Researcher: The target is PilT, the twitching motility protein from Eubacteriales, a motor that powers the retraction of bacterial pili; the chain used may be one domain of it.
Target sequence: MVRVIMDDTGSGKTKQLIDLANAAVQTEHGNVICIEPKKELTYDIDYNIRLIATNEYTLPSYEVFQGFLSGIYAGNYDITHIFIDNLTKIIRCDEEEQVERFLDWLDAFSERNRIKFTITMSAKAHLAADGIKKYT
Starting binder, a 72-residue minibinder: GESPEEFLRRREQRDERLNAFALIGAVRVLLELGLITKEEAYQFAEDFAEKSGDKELADEVRRRIDAIVAAQ

Folding the sequences together gives this model.
């Protein structure tokens, strides 16, 4: 399952992600991971959630980010849920077609590996298309 | 208890393996796509080793990067 949370200002989406992540670690029987563009969530996220800040790495495209996620899966078992904060800040590309292709890949990855994904991104007019909106 | 500095260090060490394997996955795709050279892949492993306080993990990263490069 892939779920996308969007809003125009970012005022509530990160708080909603934090609340959902902290709830997931209490109810799910497995590892919960949170990926963020910059280390800002350390004190808001439950200690038992595994936290990755991506600004320490070079991720030039969604294709490389797919490898990043596949590496996480390959090196760690019992992952039930991955939270991704501010997707278009992690991969500095908000082109609708590229975002949609990534989400479609992620949905297949999610079903194959039984990992839930919850993603936040800024709401923009060009990202409100049906191909992205179907994940909201 | 534990000081704030001790807490941050323990959390960073716990998550370091997760970060390492994410890096390895990214490097593998970068090499497969021809976006980095073999030399650059080794540089990622050395950069990880410089930042890491876990020598055993750094050695594992190096070994896995070697394997990825050899498989090209």
């Amino acid at each position: 399952m892939v779920r996308v949370i969007m809003d125009d200002t970012g005022s509530g989406k990160t708080k909603q992600l934090i609340d959902l992540a902290n709830a997931a670690v209490q109810t799910e029987h497995g590892n919960v991971i949170c990926i963020e563009p910059k280390k800002e969530l350390t004190y808001d996220i439950d200690y038992n959630i595994r936290l990755i800040a991506t600004n320490e790495y070079t991720l030039p495209s969604y294709e490389v980010f797919q490898g990043f996620l596949s590496g996480i899966y390959a090196g760690n078992y019992d992952i039930t849920h991955i939270f991704i904060d501010n997707l278009t800040k992690i991969i500095r590309c908000d082109e609708e077609e590229q975002v949609e292709r990534f989400l479609d890949w992620l949905d297949a990855f999610s079903e194959r590996n039984r990992i839930k994904f919850t993603i936040t991104m800024s709401a923009k007019a060009h990202l409100a298309a049906d191909g992205i909106k179907k994940y909201t | 208890g534990e000081s704030p500095e001790e807490f941050l260090r323990r959390r960073e060490q716990r998550d370091e393996r997760l970060n390492a394997f994410a890096l390895i996955g990214a490097v593998r795709v970068l090499l497969e796509l021809g976006l980095i050279t073999k030399e650059e892949a080794y540089q990622f492993a050395e950069d990880f080793a410089e930042k890491s306080g876990d020598k055993e993990l750094a050695d594992e990263v190096r070994r896995r990067i070697d394997a990825i490069v050899a498989a090209q």
Where does the binder sit?

Modeller: Mostly along its first helix. Near the start of that helix, F7, R10, R11 and R14 meet the target's loop around Y47, and D15 forms a salt bridge with the target's R50. In the middle, L18 packs against I33, R50, I52, I72 and N76. Further along, A22, A26, V29, L30 and L33 follow a target surface that includes F68, G67, V64, P60 and E63. Every structure and every outcome we discuss is a computer prediction; nothing here has been measured.

Researcher: Begin with R14→Y in helix 1, an arginine exchanged for an aromatic. How does it fare?

Modeller: Predicted binding is greatly reduced, so the starting design remains the template. R14 hydrogen-bonds to the target backbone at Y47 and I49 and packs on Y47 and R50, although its positive charge lies close to that of R50. For Y14 the model gives no placement it trusts, so no new contacts can be read. The swap removes a charge and adds an aromatic ring, but the contacts don't show which matters.

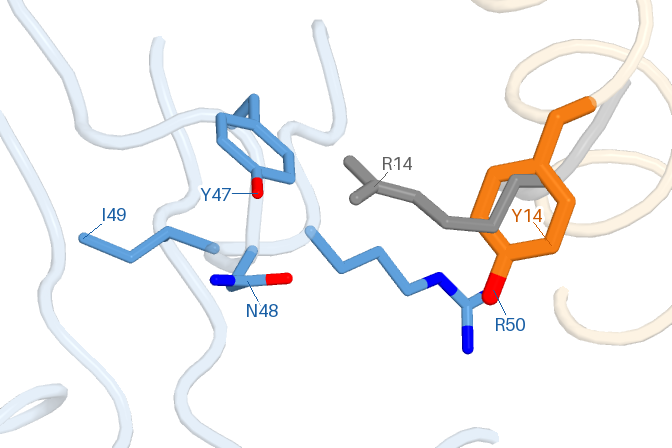
R14→Y in close-up, with the old side chain gray, the new one orange and the target's Y47, N48, I49 and R50 blue. The close-ups each come from a single predicted structure, whose polar contacts are dashed; the discussion ignores those that don't recur across predictions.

Researcher: Next is a pair in the same helix, R11→N/A26→Y. One side chain gets shorter, the other much larger.

Modeller: This variant is predicted to bind far worse, and the template stays. R11 reaches the backbone of the target's T42, I45, D46 and I49 with hydrogen bonds and packs on Y47; A26 rests on F68. The variant has no reliable pose. Asparagine is probably too short to span what arginine spans, but tyrosine arrives at the same time, so the blame can't be divided.

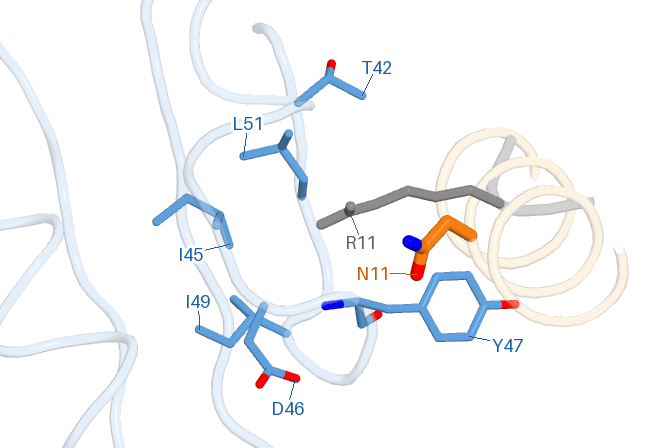
R11→N laid onto the template's pose, near the target's T42, I45, D46, Y47, I49 and L51.

Researcher: And R14→L/D15→Y, which takes the charge off two neighbours?

Modeller: Predicted affinity falls sharply; the template is kept. Before the edits, R14 holds the backbone of Y47 and I49, while D15 pairs with the target's R50 and also hydrogen-bonds to the backbone of L51. Afterwards the model can't settle on a position. Losing the negative charge opposite R50 is a likely cost, though the two edits aren't separated.

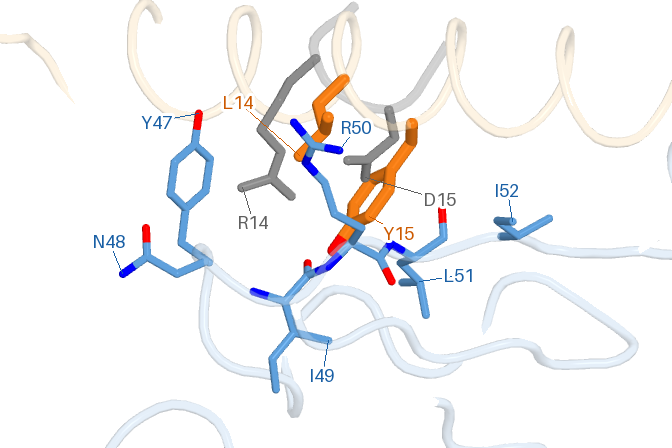
R14→L/D15→Y laid onto the template's pose, near the target's Y47, I49, R50 and L51.

Researcher: Moving to the middle of the helix, what about A22→M/R28→Q?

Modeller: Much worse, by prediction, and the template is unchanged. A22 is a small residue packed on the target's F68 and I72; R28 has no steady contact with the target. The new pose is too uncertain to interpret. Methionine's extra bulk against F68 and I72 is the likelier problem, but R28→Q can't be excluded.

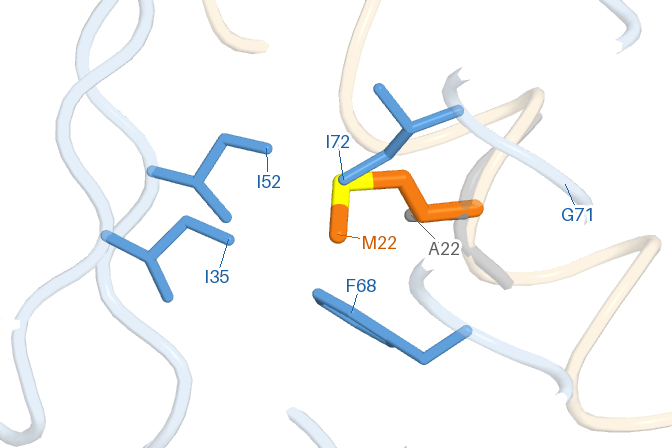
A22→M laid onto the template's pose, near the target's I52, F68, G71 and I72.

Researcher: Then a set of four in helix 1: R17→D/F21→L/A22→F/V29→H.

Modeller: Predicted binding is reduced, plainly though not as steeply as in the variants so far, and the template holds. F21 packs on the target's G75, A22 on F68 and I72, and V29 on G67, while R17 has no steady partner. No dependable pose replaces these contacts. Phenylalanine at 22 and histidine at 29 both add size along the packed face, a possible cause, but four edits together give no clean answer.

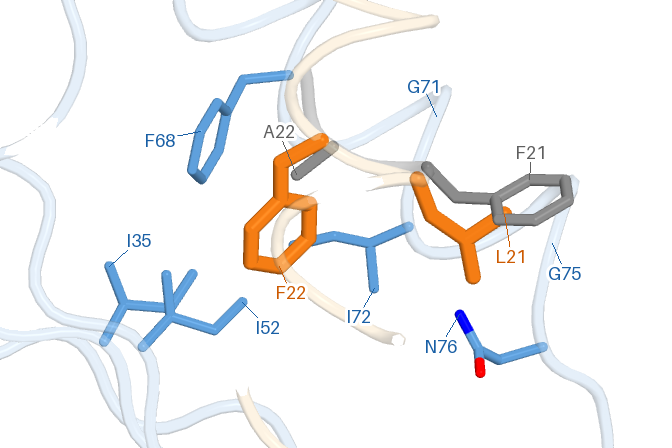
F21→L/A22→F laid onto the template's pose, near the target's F68, G71, I72 and G75.

Researcher: Back near the start of the helix, R11→F/E12→K swaps an arginine for an aromatic and reverses a charge.

Modeller: It is predicted to bind far worse. The template therefore keeps R11, with its hydrogen bonds to the backbone of T42, I45, D46 and I49, and E12, which forms a salt bridge with the target's K39. The variant isn't placed with any confidence. Phenylalanine can't make arginine's side-chain hydrogen bonds, and lysine would put like charge opposite K39; either could contribute.

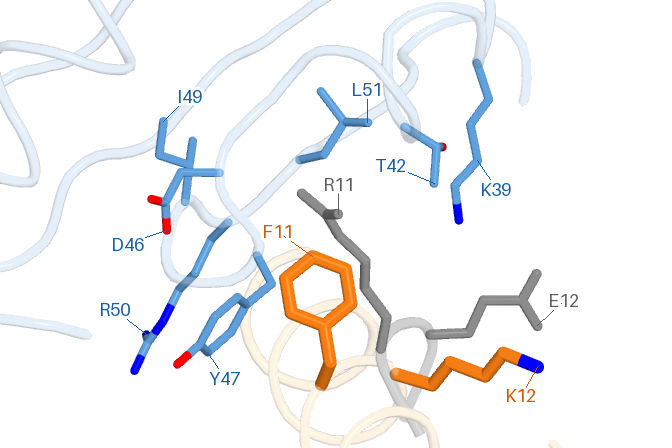
R11→F/E12→K near the target's K39, T42, D46, Y47 and I49.

Researcher: How about V29→A/E32→R, later in the helix?

Modeller: Predicted binding is greatly improved, and this variant becomes the template. V29 packs on the target's G67; A29 packs on V64 instead. Residue 32 has no steady target contact either before or after. Elsewhere, the binder's N19 gains a hydrogen bond to Y57. A smaller side chain at 29 may let the helix settle better here, but E32→R comes along with it, so the gain belongs to the pair.

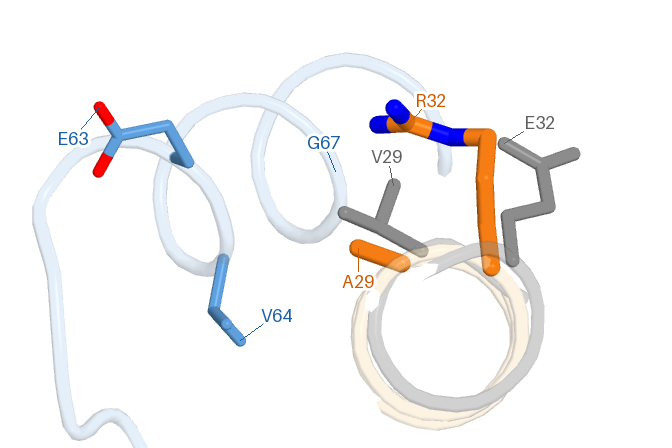
V29→A/E32→R near the target's E63, V64 and G67.

Researcher: With A29 and R32 in place, take R11→V by itself.

Modeller: A large fall in predicted affinity, so the template stays. This is a single edit, which makes it more telling than the earlier pairs at this position. R11 bonds to the backbone of T42, I45, D46 and I49 and packs on Y47. Valine is short and nonpolar, so it can't make those hydrogen bonds, which is the probable reason the model no longer finds a firm pose.

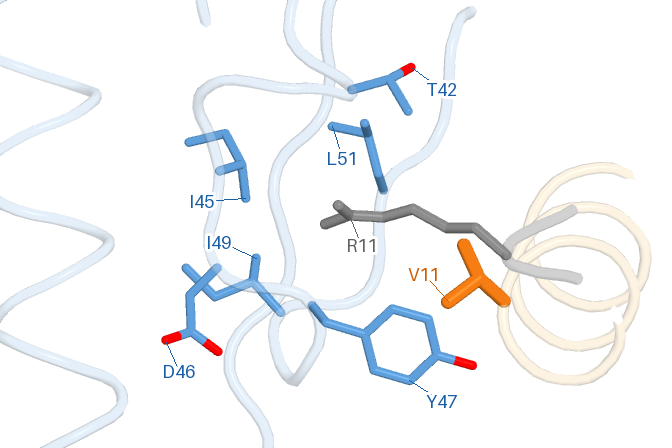
R11→V laid onto the template's pose, near the target's T42, I45, D46, Y47 and I49.

Researcher: And A22→F, also alone?

Modeller: This one is predicted to bind far worse too, and isn't carried forward. A22 sits against the target's F68 and I72, and the phenylalanine variant has no trustworthy pose. With nothing else changed, the loss traces to position 22. The likely reason is size: there seems to be little room for a large ring where a methyl group fits.

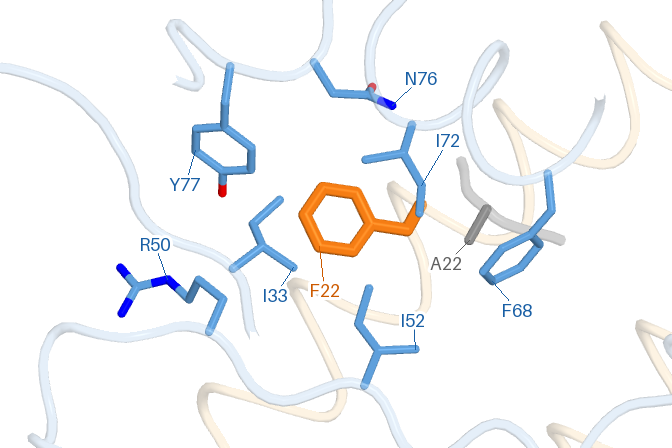
A22→F near the target's I33, I52, F68, I72 and Y77.

Researcher: V69→A is in helix 3, away from the helix we've been discussing. Does it matter?

Modeller: Yes: predicted binding is improved, and A69 joins the template. Neither valine nor alanine touches the target steadily at 69, so direct contacts don't explain the gain. The modelled interface does shift elsewhere. A22 now also packs on Y57, L30 packs on T58, and R14 no longer crowds the like charge of R50. How a distant edit leads to this is left open.

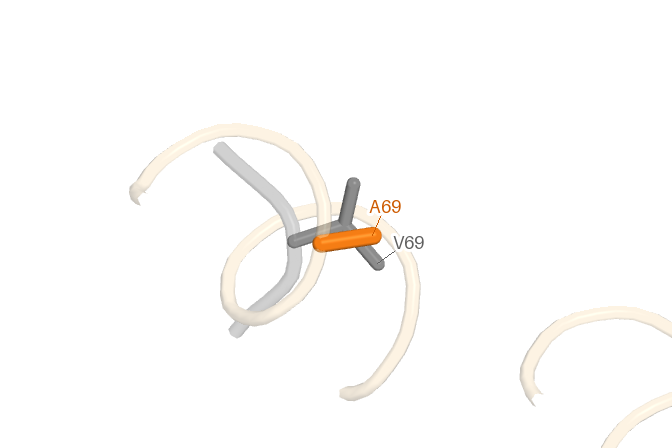
V69→A in helix 3, where no target residue is close enough to be drawn.

Researcher: Now A22→Y/L23→F, two larger aromatics side by side.

Modeller: Predicted binding drops a long way, and the template remains. A22 packs on the target's Y57, F68 and I72, and its neighbour L23 packs on Y57. The model offers no firm placement for the aromatic pair. Bulk at 22 is a reasonable suspect, since phenylalanine alone fails there as well; what L23→F adds can't be told.

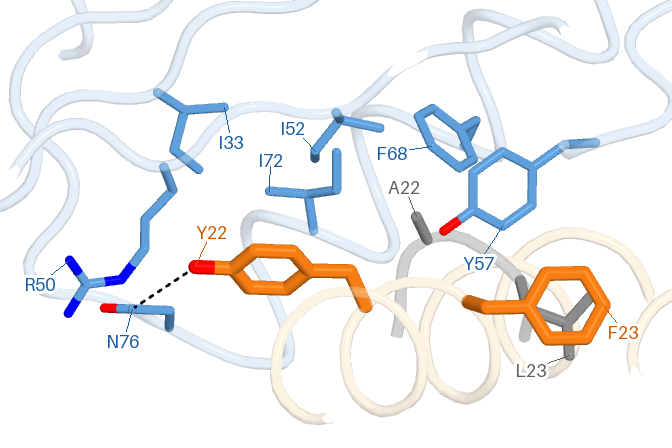
A22→Y/L23→F near the target's Y57, F68 and I72.

Researcher: Four more: R10→N/R11→Q/E12→Q near the start of helix 1, plus L35→I in the loop after it.

Modeller: Much worse again, in the predictions, and none of the four is kept. In the template R10 hydrogen-bonds to Y47 and packs on it, R11 holds the backbone of four loop residues, and E12 pairs with K39 while lying near the like charge of E56. L35 makes only light contact with P60 and V64. No clear pose survives. Three charges are lost at once, which probably weakens the hold on this loop, but the edits can't be ranked.

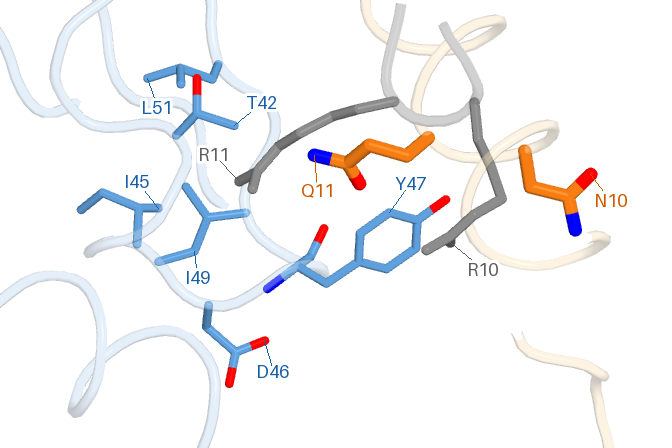
R10→N/R11→Q laid onto the template's pose, near the target's T42, I45, D46, Y47 and I49.

Researcher: What does R14→E/F44→K/E50→A/R64→I do? It reverses a charge in helix 1, and the other three edits fall in helices 2 and 3.

Modeller: It is predicted to bind better and becomes the template. R14 gives up its bonds to the backbone of Y47 and I49, and E14 packs on R50 instead. F44 packs on T58, whereas K44 hydrogen-bonds to it. Residues 50 and 64 have no steady target contact before or after. There are losses as well: F7 leaves Y43, L8 leaves T42, and R10 loses its hydrogen bond to Y47. R11, meanwhile, gains one to the backbone of Y47. A negative charge beside R50 is a plausible benefit, but the four edits share the credit.

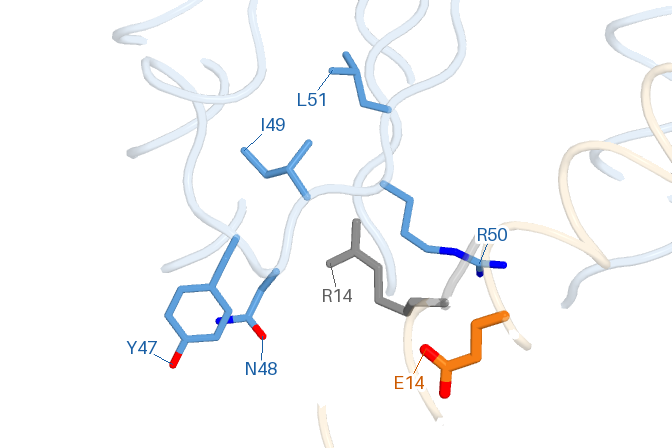
R14→E near the target's Y47, N48, I49, R50 and L51.

Researcher: From that template, A26→G/A29→I makes one small residue smaller and the other larger.

Modeller: Predicted affinity falls heavily, so both alanines stay. A26 packs on the target's F68 and A29 on V64; with the edits, the pose can't be relied on. Isoleucine may be too big at 29, and glycine takes away the methyl group that meets F68. Either edit, or both, could be responsible.

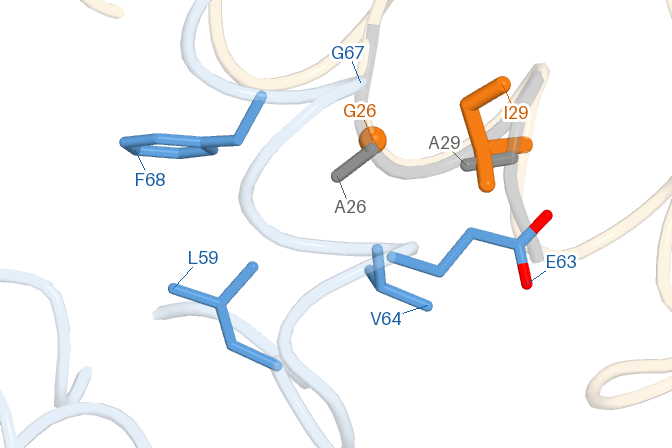
A26→G/A29→I near the target's L59, V64, G67 and F68.

Researcher: And E14→N/R17→Q/A26→Y/A29→W, with two large aromatics on that same stretch?

Modeller: Far worse, as modelled, and the template is kept. It has E14 against R50, R17 hydrogen-bonding to the backbone of G75, A26 on F68 and A29 on V64. The variant has no convincing pose. Two big rings replacing two methyl groups would be hard to fit, a likely factor, yet two charges disappear as well.

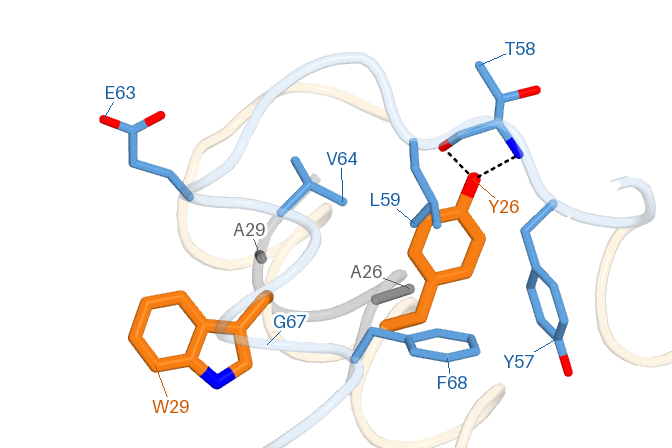
A26→Y/A29→W near the target's Y57, L59, V64, G67 and F68.

Researcher: Next, R11→Y/F21→L/A26→T/L33→V, all in helix 1.

Modeller: Predicted binding is again greatly reduced, and the template stands. This time the new contacts can be read. R11's hydrogen bonds to the backbone of Y47 and I49 give way to Y11 packing on R50. L21 still packs on G75 and adds Y77, T26 makes only light contact with several residues, including F68, and V33 packs on E63. Much of the packing persists, so the lost R11 bonds are the likeliest weakness, though the variant doesn't isolate them.

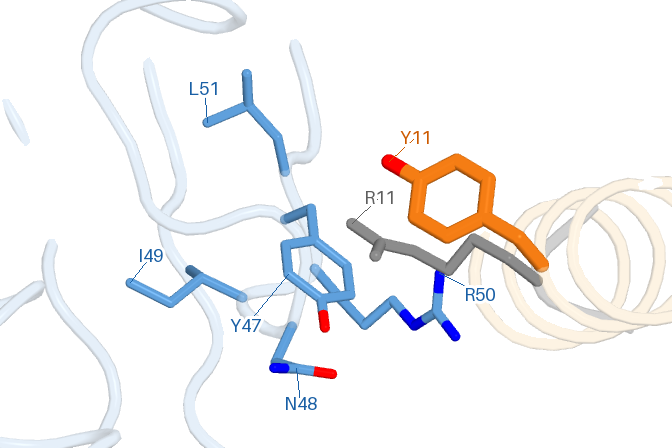
R11→Y near the target's Y47, N48, I49, R50 and L51.

Researcher: L18→F alone: one greasy side chain for a larger one.

Modeller: It is predicted to bind far worse, so L18 stays. Leucine packs on the target's I33, R50, I52 and I72. Phenylalanine keeps I33 and R50 and picks up N31, N76 and I79, but loses I52 and I72. More neighbours don't mean better predicted binding here. The larger ring probably doesn't fit the leucine's place between I52 and I72.

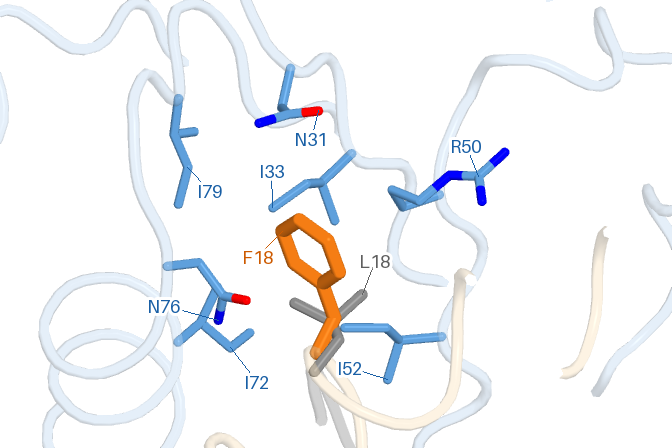
L18→F near the target's N31, I33, R50, I52, I72 and I79.

Researcher: Then R11→Y/D15→M/A20→G in helix 1, with S52→A in a loop.

Modeller: A steep loss in predicted binding, with the template unchanged. R11's bonds to the backbone of Y47 and I49 vanish, and neither Y11 nor M15 has a steady partner, where D15 at least touched R50 lightly. L18 also lets go of I52 and I72. Residues 20 and 52 have no steady target contact in either design. Removing both charged side chains probably loosens this end of the helix, but the edits aren't separated.

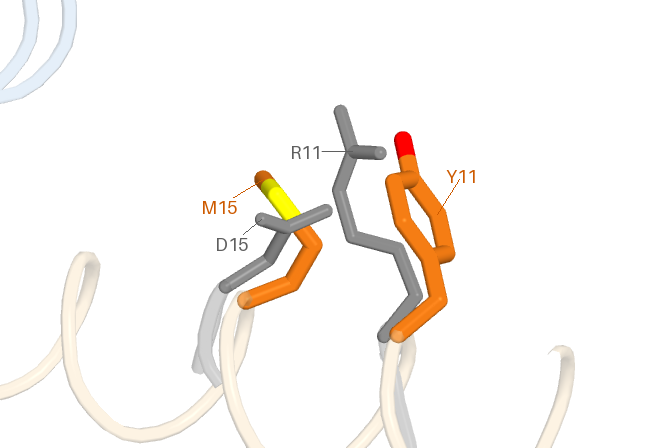
R11→Y/D15→M, with the template binder laid onto the variant's pose and no target residue close enough to be drawn.

Researcher: And R11→Q/E14→I/F21→M/A22→L?

Modeller: Predicted binding is much reduced, and the template is retained. It has R11 bonded to the backbone of Y47 and I49, E14 on R50, F21 on G75, and A22 among Y57, F68 and I72. The model finds no secure pose for the variant. Leucine adds bulk at 22 and isoleucine drops the charge facing R50; both are plausible causes, neither proven.

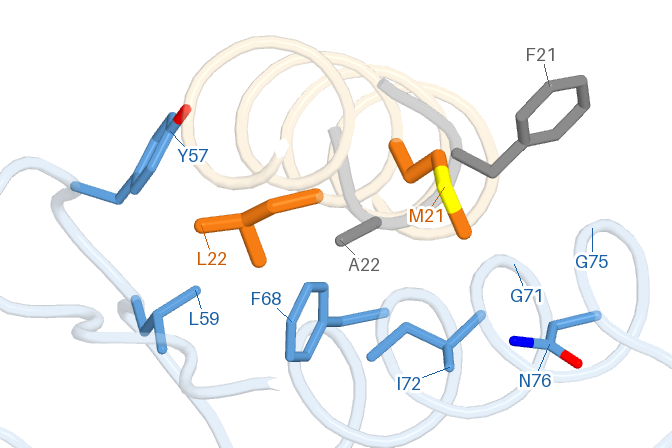
F21→M/A22→L near the target's Y57, F68, I72 and G75.

Researcher: Which design is best overall, then?

Modeller: The one carrying V29→A/E32→R, V69→A and R14→E/F44→K/E50→A/R64→I. Its predicted binding is far better than the starting design's.
Best design: GESPEEFLRRREQEDERLNAFALIGAVRALLRLGLITKEEAYQKAEDFAAKSGDKELADEVRRIIDAIAAAQ

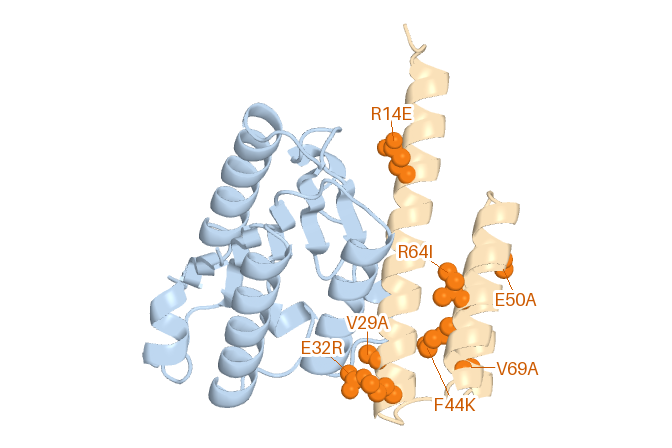
The whole complex, with the target pale blue, the binder pale orange and the side chains that differ from the start shown as orange spheres.

Researcher: What does this target want from a binder?

Modeller: The predictions favor one helix carrying most of the interface, with a different need at each stretch. Where it meets the Y47 loop, they favor a long, positively charged arginine at 11 that can hydrogen-bond to the target's backbone. Valine alone is predicted to be much worse there, and every variant with asparagine, glutamine, phenylalanine or tyrosine at 11 also falls, though always with other edits.

Beside the target's R50, a negative charge looks suitable. Glutamate at 14 appears in an improved variant, and tyrosine alone does badly; leucine, asparagine and isoleucine occur only in poor combinations. Keeping D15 is sensible on the same grounds, with less certainty.

At 18, the predictions favor leucine over phenylalanine, which loses I52 and I72. At 22, facing Y57, F68 and I72, they favor alanine: phenylalanine alone fails, and methionine, tyrosine and leucine fail in company. Small residues also look best at 26 and 29, although no variant tests either alone. F21, against G75, is best left in place, again on shared evidence.

Away from the main helix, lysine at 44 can hydrogen-bond to T58, and V69→A helps by itself without touching the target. So the predictions favor a slim helix face with well-placed charges at one end, and they warn against filling the alanine positions with bulk or trading R11 for something shorter or uncharged.